# Antibody substitutions against a DUF3223 domain-containing protein

The target is a DUF3223 domain-containing protein from Enterobacterales.

Target sequence: MVYIVADKFYSTKEEIKIEAQRILNKSVMGSKIEGDDYLFLLSLFQNHSEWENKSKGGFSEIITGKASHGTTCFYLKKERNLEDISFIHAIKCLKPKKE

Starting antibody Fv, numbered sequentially along each chain: VH: QVQLVQSGAEVKKPGASVKVSCKASGYISTSVFINWVRQAPRQGLEWMGMILLKYVFQRYAQKFKDRVTMTRDTSTSTVYMELSSLRSEDTAVYYCARNDRFSIPNAFDYWGQGTLVTVSS VL: DIVMTQTPLSLSVTPGQPASISCRSSESLLNSRGYMYLYWYLHKPGQPPQLLIYLVSKRDSGVPDRFSGSGSGTDFTLKISRVEAEDVGVYYCMQNQHYPFTFGGGTKVEIK

All structures and binding outcomes here are computed predictions, not laboratory measurements.

## Heavy-chain Y55R; light-chain R33K, Y35R

Heavy-chain Tyr55 rests against target Leu42, Trp51 and Phe59, while light-chain Arg33 and Tyr35 reach target Glu15 and Glu99, respectively. Can basic replacements serve?

The variant is predicted to bind far more weakly, with no reliable pose. Charge may suit the hydrophobic patch poorly.

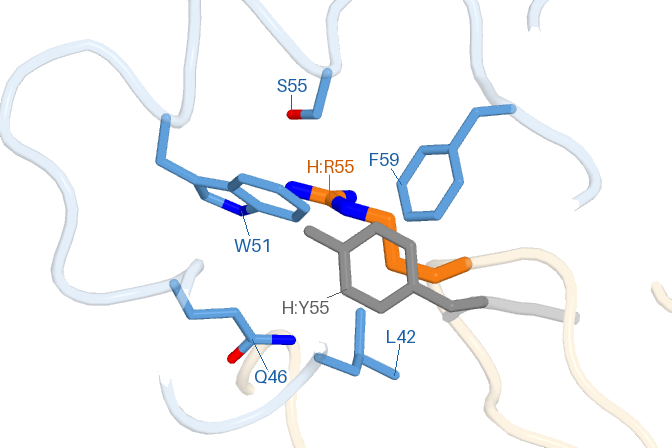
Heavy-chain Y55R near target Leu42, Trp51 and Phe59, with the old side chain gray, the new orange and target residues blue. In every panel, a dashed line is a polar contact in that particular model; the text goes by what most predictions agree on, which may be fewer bonds.

## Heavy-chain F33T, R101K, S103F

What happens when heavy-chain Phe33, against target Leu39, changes alongside Arg101, salt-bridged to target Asp7, and Ser103, grazing target Ala6?

The modelled interface deteriorates sharply. Lost hydrophobic cover or crowding in CDR-H3 could be responsible.

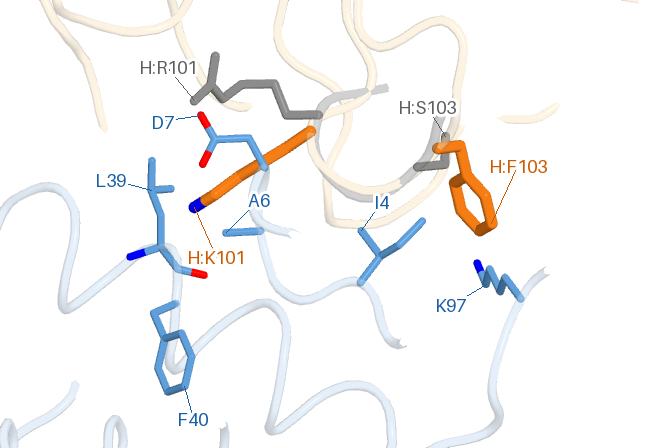
Heavy-chain R101K and S103F, overlaid near target Ala6 and Asp7.

## Heavy-chain N106Q

Heavy-chain Asn106, in CDR-H3, only brushes target Asp7. Does a longer amide matter?

Predicted binding is about the same. Glutamine reaches target Phe9, apparently to little effect, and the starting design remains the running best.

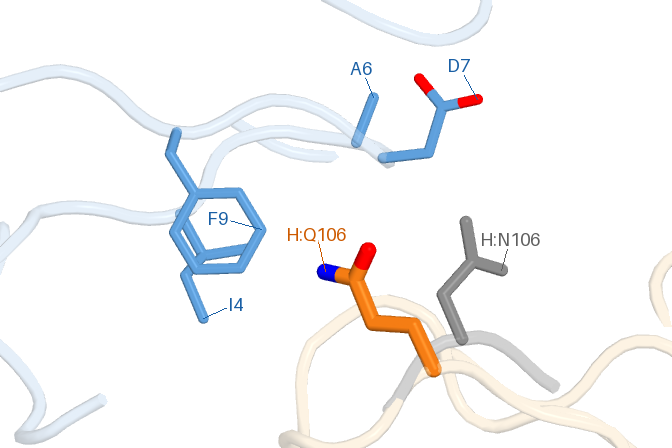
Heavy-chain N106Q near target Asp7 and Phe9.

## Heavy-chain F102D, N106Q; light-chain R33D

What if that glutamine comes with aspartates replacing heavy-chain Phe102, against target Ala6 and Ser43, and light-chain Arg33, paired with target Glu15?

This variant is expected to be a much weaker binder. Target Asp7 and Glu15 may repel the added acids.

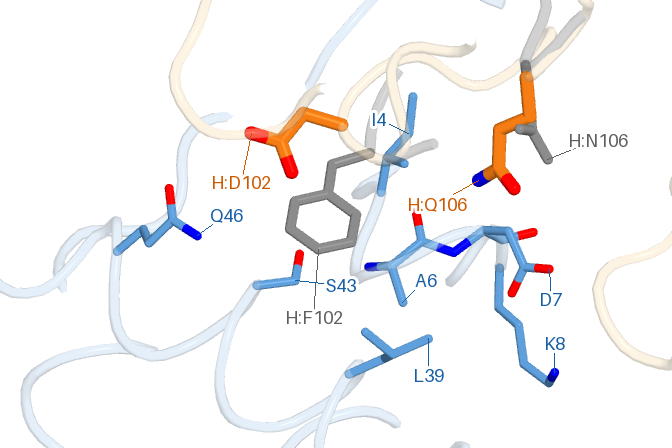
Heavy-chain F102D and N106Q, overlaid near target Ala6, Asp7 and Ser43.

## Light-chain R33D

Besides its salt bridge, light-chain Arg33 in CDR-L1 contacts target Tyr10 and hydrogen-bonds to target Phe9's backbone. How does aspartate fare alone?

Predicted binding is far weaker, without a dependable pose. Charge reversal near target Glu15 is the likely reason.

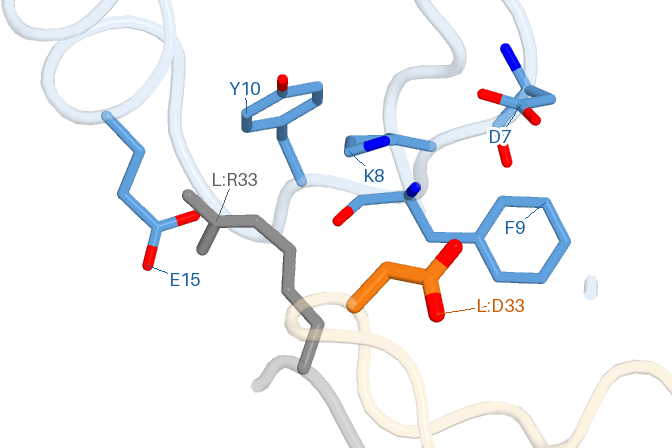
Light-chain R33D, overlaid near target Phe9, Tyr10 and Glu15.

## Heavy-chain V56P, R101I; light-chain Y37F

Heavy-chain Val56 hydrogen-bonds through its backbone to target Tyr38, while heavy-chain Arg101 and light-chain Tyr37 hold target Asp7. Can nonpolar replacements stand in?

The variant is predicted to bind much worse, perhaps because target Asp7 loses its polar partners.

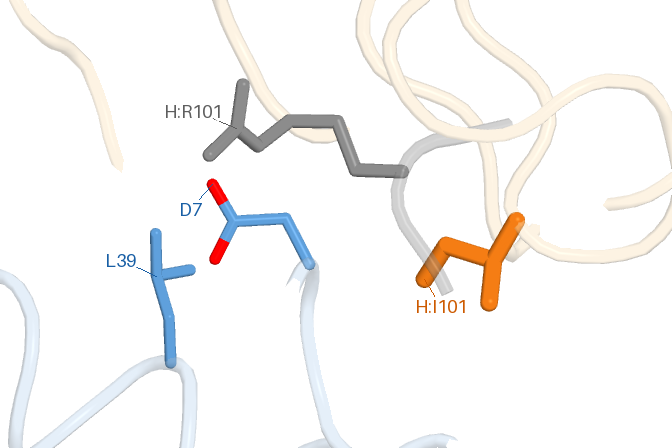
Heavy-chain R101I, overlaid near target Asp7 and Leu39.

## Heavy-chain F57W, F102I; light-chain Y35F

Heavy-chain Phe57 covers target Gly35, Tyr38 and Leu39, heavy-chain Phe102 meets target Ala6, and light-chain Tyr35 hydrogen-bonds to target Glu99. What does reshaping these aromatics do?

The modelled interface deteriorates greatly. Tryptophan's bulk or the missing tyrosine hydroxyl might contribute.

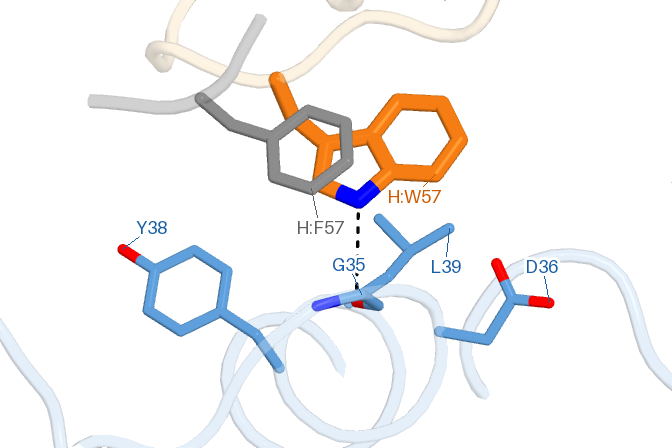
Heavy-chain F57W near target Gly35, Tyr38 and Leu39.

## Heavy-chain T30Q, Y55S, F57Y

Heavy-chain Thr30, in CDR-H1, hydrogen-bonds to target Gln46. What if it lengthens while the CDR-H2 aromatics over target Leu42 and Leu39 change?

A far weaker binder is expected. Serine probably leaves the hydrophobic patch uncovered, though its effect is not isolated.

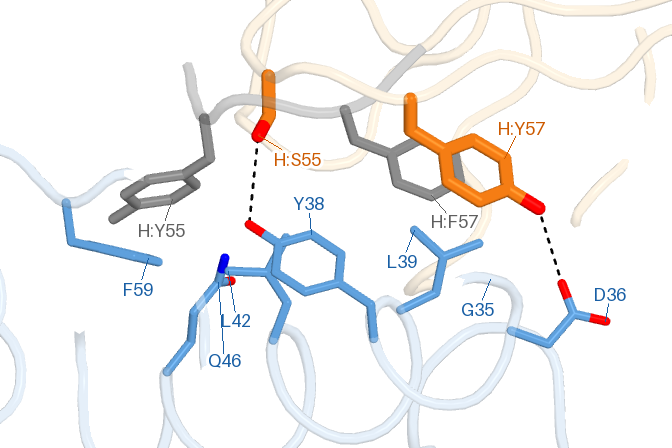
Heavy-chain Y55S and F57Y near target Tyr38, Leu39 and Leu42.

## Heavy-chain Y55P, R101G; light-chain R33L

Can proline, glycine and leucine replace heavy-chain Tyr55, against target Trp51, and the arginines paired with target Asp7 and Glu15?

The variant is predicted to bind far more weakly. Lost contacts and altered loop shapes are both plausible causes.

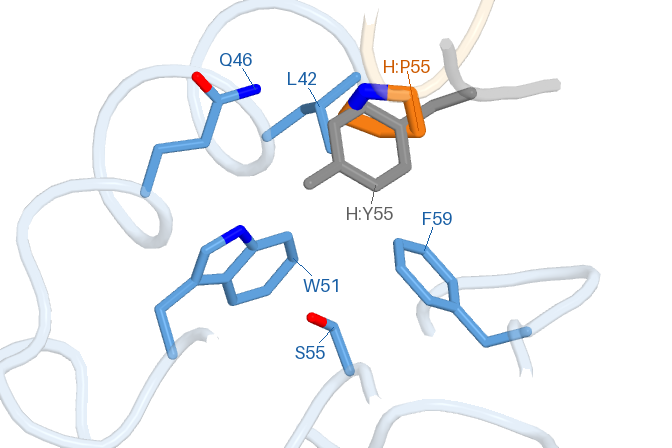
Heavy-chain Y55P near target Leu42, Trp51 and Phe59.

## Heavy-chain T30H, F57T; light-chain Y35F

What follows from changing heavy-chain Thr30, bonded to target Gln46, heavy-chain Phe57, against target Tyr38, and light-chain Tyr35, bonded to target Glu99?

Modelled binding is much worse. Threonine may be too small to replace a ring, and phenylalanine cannot keep tyrosine's hydrogen bond.

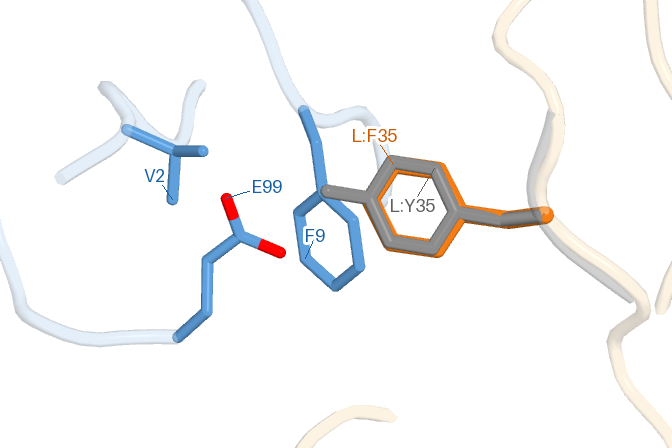
Light-chain Y35F, overlaid near target Phe9 and Glu99.

## Heavy-chain Y55I, F57Y; light-chain Y37R

Heavy-chain Tyr55 and Phe57 lie against the target's helices, and light-chain Tyr37 hydrogen-bonds to target Asp7's backbone. How do these replacements fare?

The modelled interface deteriorates severely. Branched isoleucine or charged arginine may fit poorly where a flat ring sat.

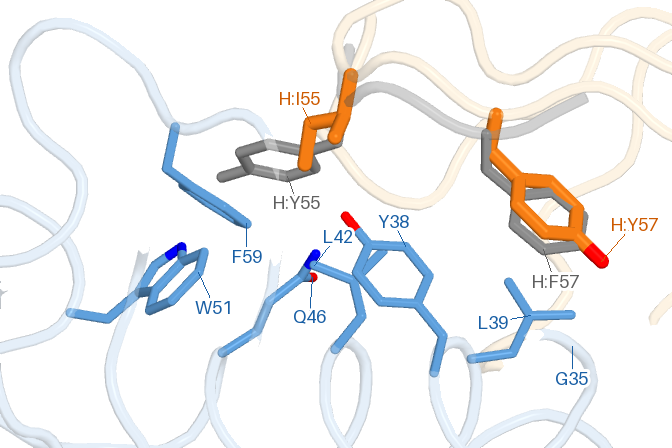
Heavy-chain Y55I and F57Y near target Tyr38, Leu42 and Trp51.

## Heavy-chain F57V

Is valine enough where heavy-chain Phe57 spans target Gly35, Tyr38 and Leu39?

The variant is predicted to bind far worse and finds no convincing pose. Target Gly35 has no side chain, so covering this stretch probably takes a broad ring.

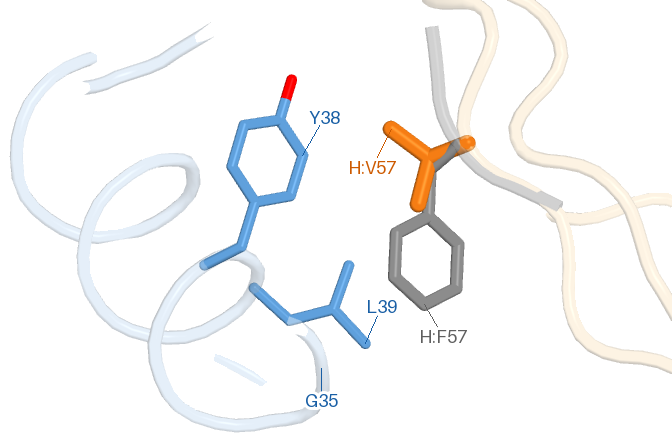
Heavy-chain F57V, overlaid near target Gly35, Tyr38 and Leu39.

## Heavy-chain T30H, Y55F, R59K

Heavy-chain Thr30, Tyr55 and Arg59 make polar contacts with target Gln46, Trp51 and Asp36, respectively. What does exchanging them do?

Predicted binding hardly moves, so the starting design stays. Heavy-chain Phe55 preserves the packing and His30 hydrogen-bonds to target Trp51. Heavy-chain Lys59 releases target Asp36, but light-chain Tyr99 bonds to it, possibly compensating.

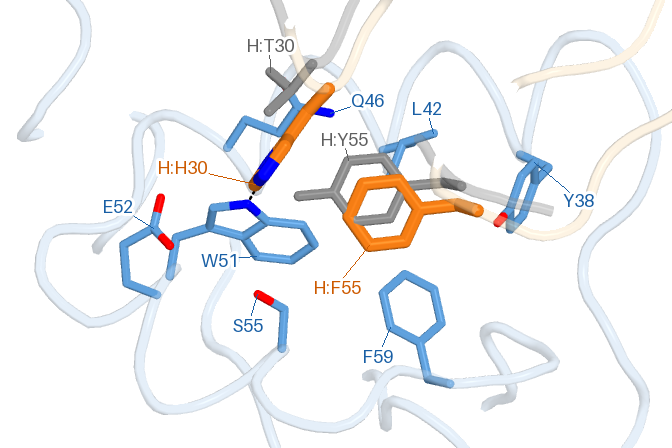
Heavy-chain Y55F and T30H near target Leu42, Gln46 and Trp51.

## Heavy-chain F102N, N106Q; light-chain R33A

Heavy-chain Phe102 contacts target Ala6 and Ser43, heavy-chain Asn106 grazes target Asp7, and light-chain Arg33 pairs with target Glu15. What do two amides and an alanine bring?

The variant is predicted to bind more tightly and becomes the running best. Heavy-chain Gln106 meets target Asp7 and Phe9, and light-chain Ala33 lies against target Phe9 and Tyr10. Heavy-chain Asn102 only skims the surface, heavy-chain Ile104 gains target Lys97, and light-chain Leu55 leaves target Phe9. Smaller side chains may let the loops settle differently, but no single substitution can take the credit.

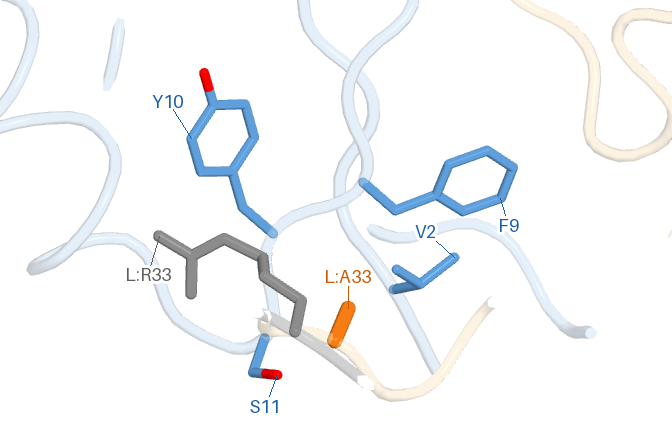
Light-chain R33A near target Phe9 and Tyr10, with the old binder overlaid on the new pose.

## Light-chain A33D

Light-chain Ala33 now touches target Phe9 and Tyr10. Does aspartate suit this setting?

A much weaker binder is expected, with no reliable pose. There is no salt bridge to lose this time, suggesting that aspartate itself is unwelcome.

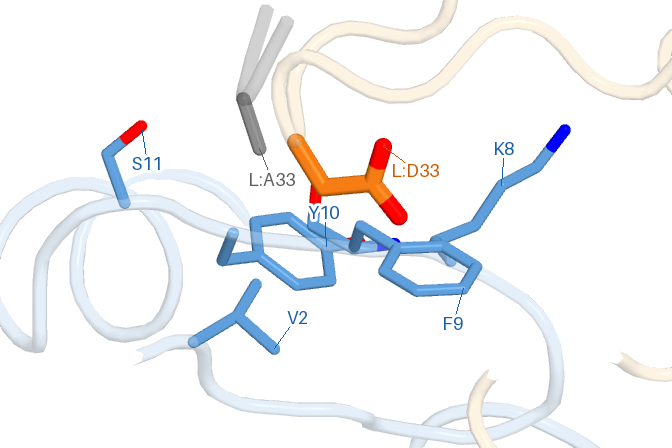
Light-chain A33D, overlaid near target Phe9 and Tyr10.

## Light-chain Y37M

Light-chain Tyr37, in CDR-L1, now leans on target Phe9 and hydrogen-bonds to the target backbone at Asp7 and Phe9. What does methionine do here?

The modelled interface improves greatly, making this the running best. Methionine keeps the Phe9 contact without the hydrogen bonds, and light-chain Lys58 gains a salt bridge to target Glu99. A flexible, uncharged side chain may fit the target's ring more comfortably.

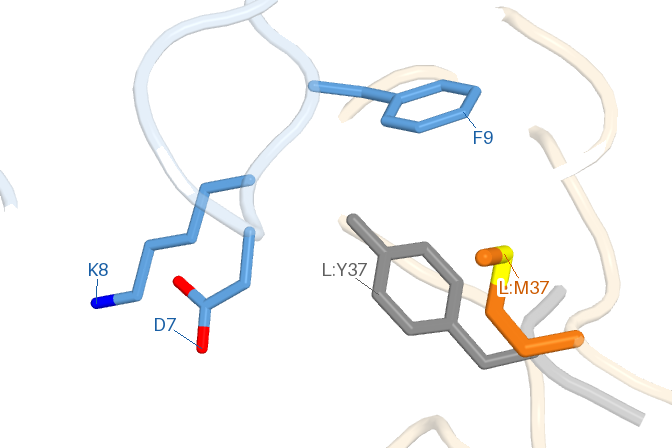
Light-chain Y37M near target Asp7 and Phe9.

## Heavy-chain N99K

Heavy-chain Asn99, in CDR-H3, has no lasting target contact. Does lysine make a difference?

Predicted binding is essentially unchanged, and the running best stands. Lysine takes over the salt bridge to target Asp7, while heavy-chain Arg101 turns to hydrogen-bond with target Ser43 and Gln46. The trade appears roughly even.

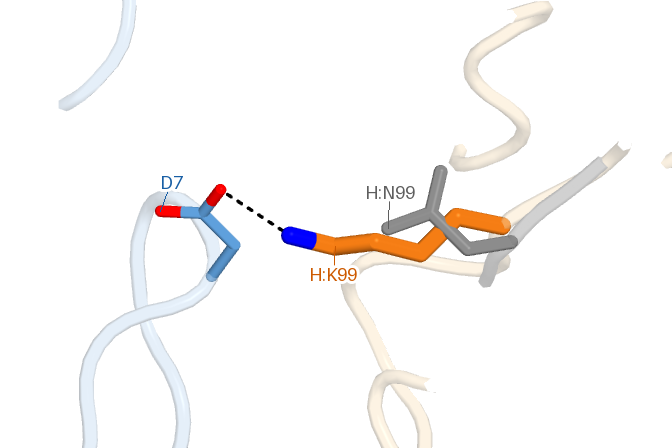
Heavy-chain N99K near target Asp7.

## Heavy-chain V56P, F57Y, N99K

Heavy-chain Val56 now grazes target Tyr38, and heavy-chain Phe57 covers target Gly35 and Leu39. What if both change alongside the noncontacting Asn99?

The variant is predicted to bind better and becomes the running best. Heavy-chain Pro56 rests on target Tyr38, and Tyr57 keeps its packing while hydrogen-bonding to target Asp36. Heavy-chain Lys99 again takes target Asp7 from Arg101, and heavy-chain Tyr55 loses its packing against target Trp51. Proline may steady CDR-H2 while the hydroxyl anchors it, though neither is tested alone.

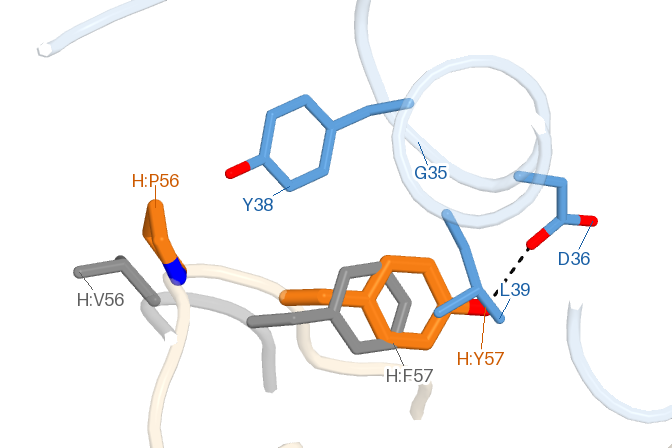
Heavy-chain F57Y and V56P near target Asp36, Tyr38 and Leu39.

## The resulting design

The overall best carries heavy-chain V56P, F57Y, N99K, F102N and N106Q with light-chain R33A and Y37M. It is predicted to bind far more tightly than the start.

Final sequence: VH: QVQLVQSGAEVKKPGASVKVSCKASGYISTSVFINWVRQAPRQGLEWMGMILLKYPYQRYAQKFKDRVTMTRDTSTSTVYMELSSLRSEDTAVYYCARKDRNSIPQAFDYWGQGTLVTVSS VL: DIVMTQTPLSLSVTPGQPASISCRSSESLLNSAGYMMLYWYLHKPGQPPQLLIYLVSKRDSGVPDRFSGSGSGTDFTLKISRVEAEDVGVYYCMQNQHYPFTFGGGTKVEIK

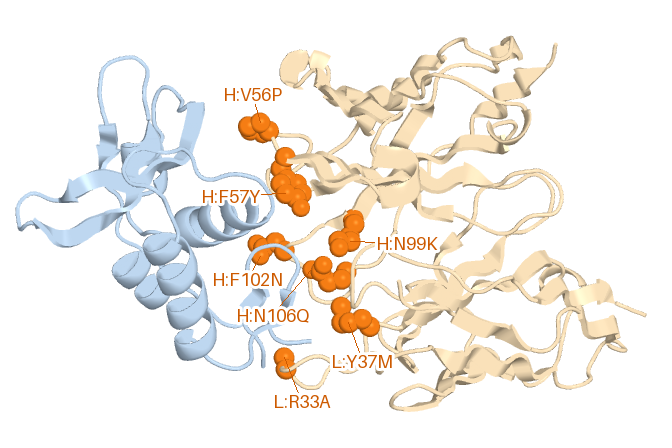
The final complex, with the target pale blue, the binder pale orange and substituted side chains as orange spheres.

## What does this target want from a binder?

Along the target's helices, the predictions favor aromatic cover: tyrosine or phenylalanine at heavy-chain 55 over target Leu42 and Phe59, and at heavy-chain 57 over target Gly35 and Leu39. Around target Phe9, they favor uncharged packing, most clearly from light-chain Met37, supported by light-chain Ala33 and Tyr35 and heavy-chain Gln106.

The favored design also gives target acids basic partners: heavy-chain Lys99 for Asp7, heavy-chain Arg59 for Asp36 and light-chain Lys58 for Glu99.

The predictions argue most directly against aspartate at light-chain 33 and valine at heavy-chain 57. Nonaromatic residues at heavy-chain 55 and replacements of heavy-chain Arg101 or light-chain Tyr35 also look risky, but appear only in combinations. Such evidence needs care, since heavy-chain V56P and F57Y each occur in both poorly faring variants and the overall best.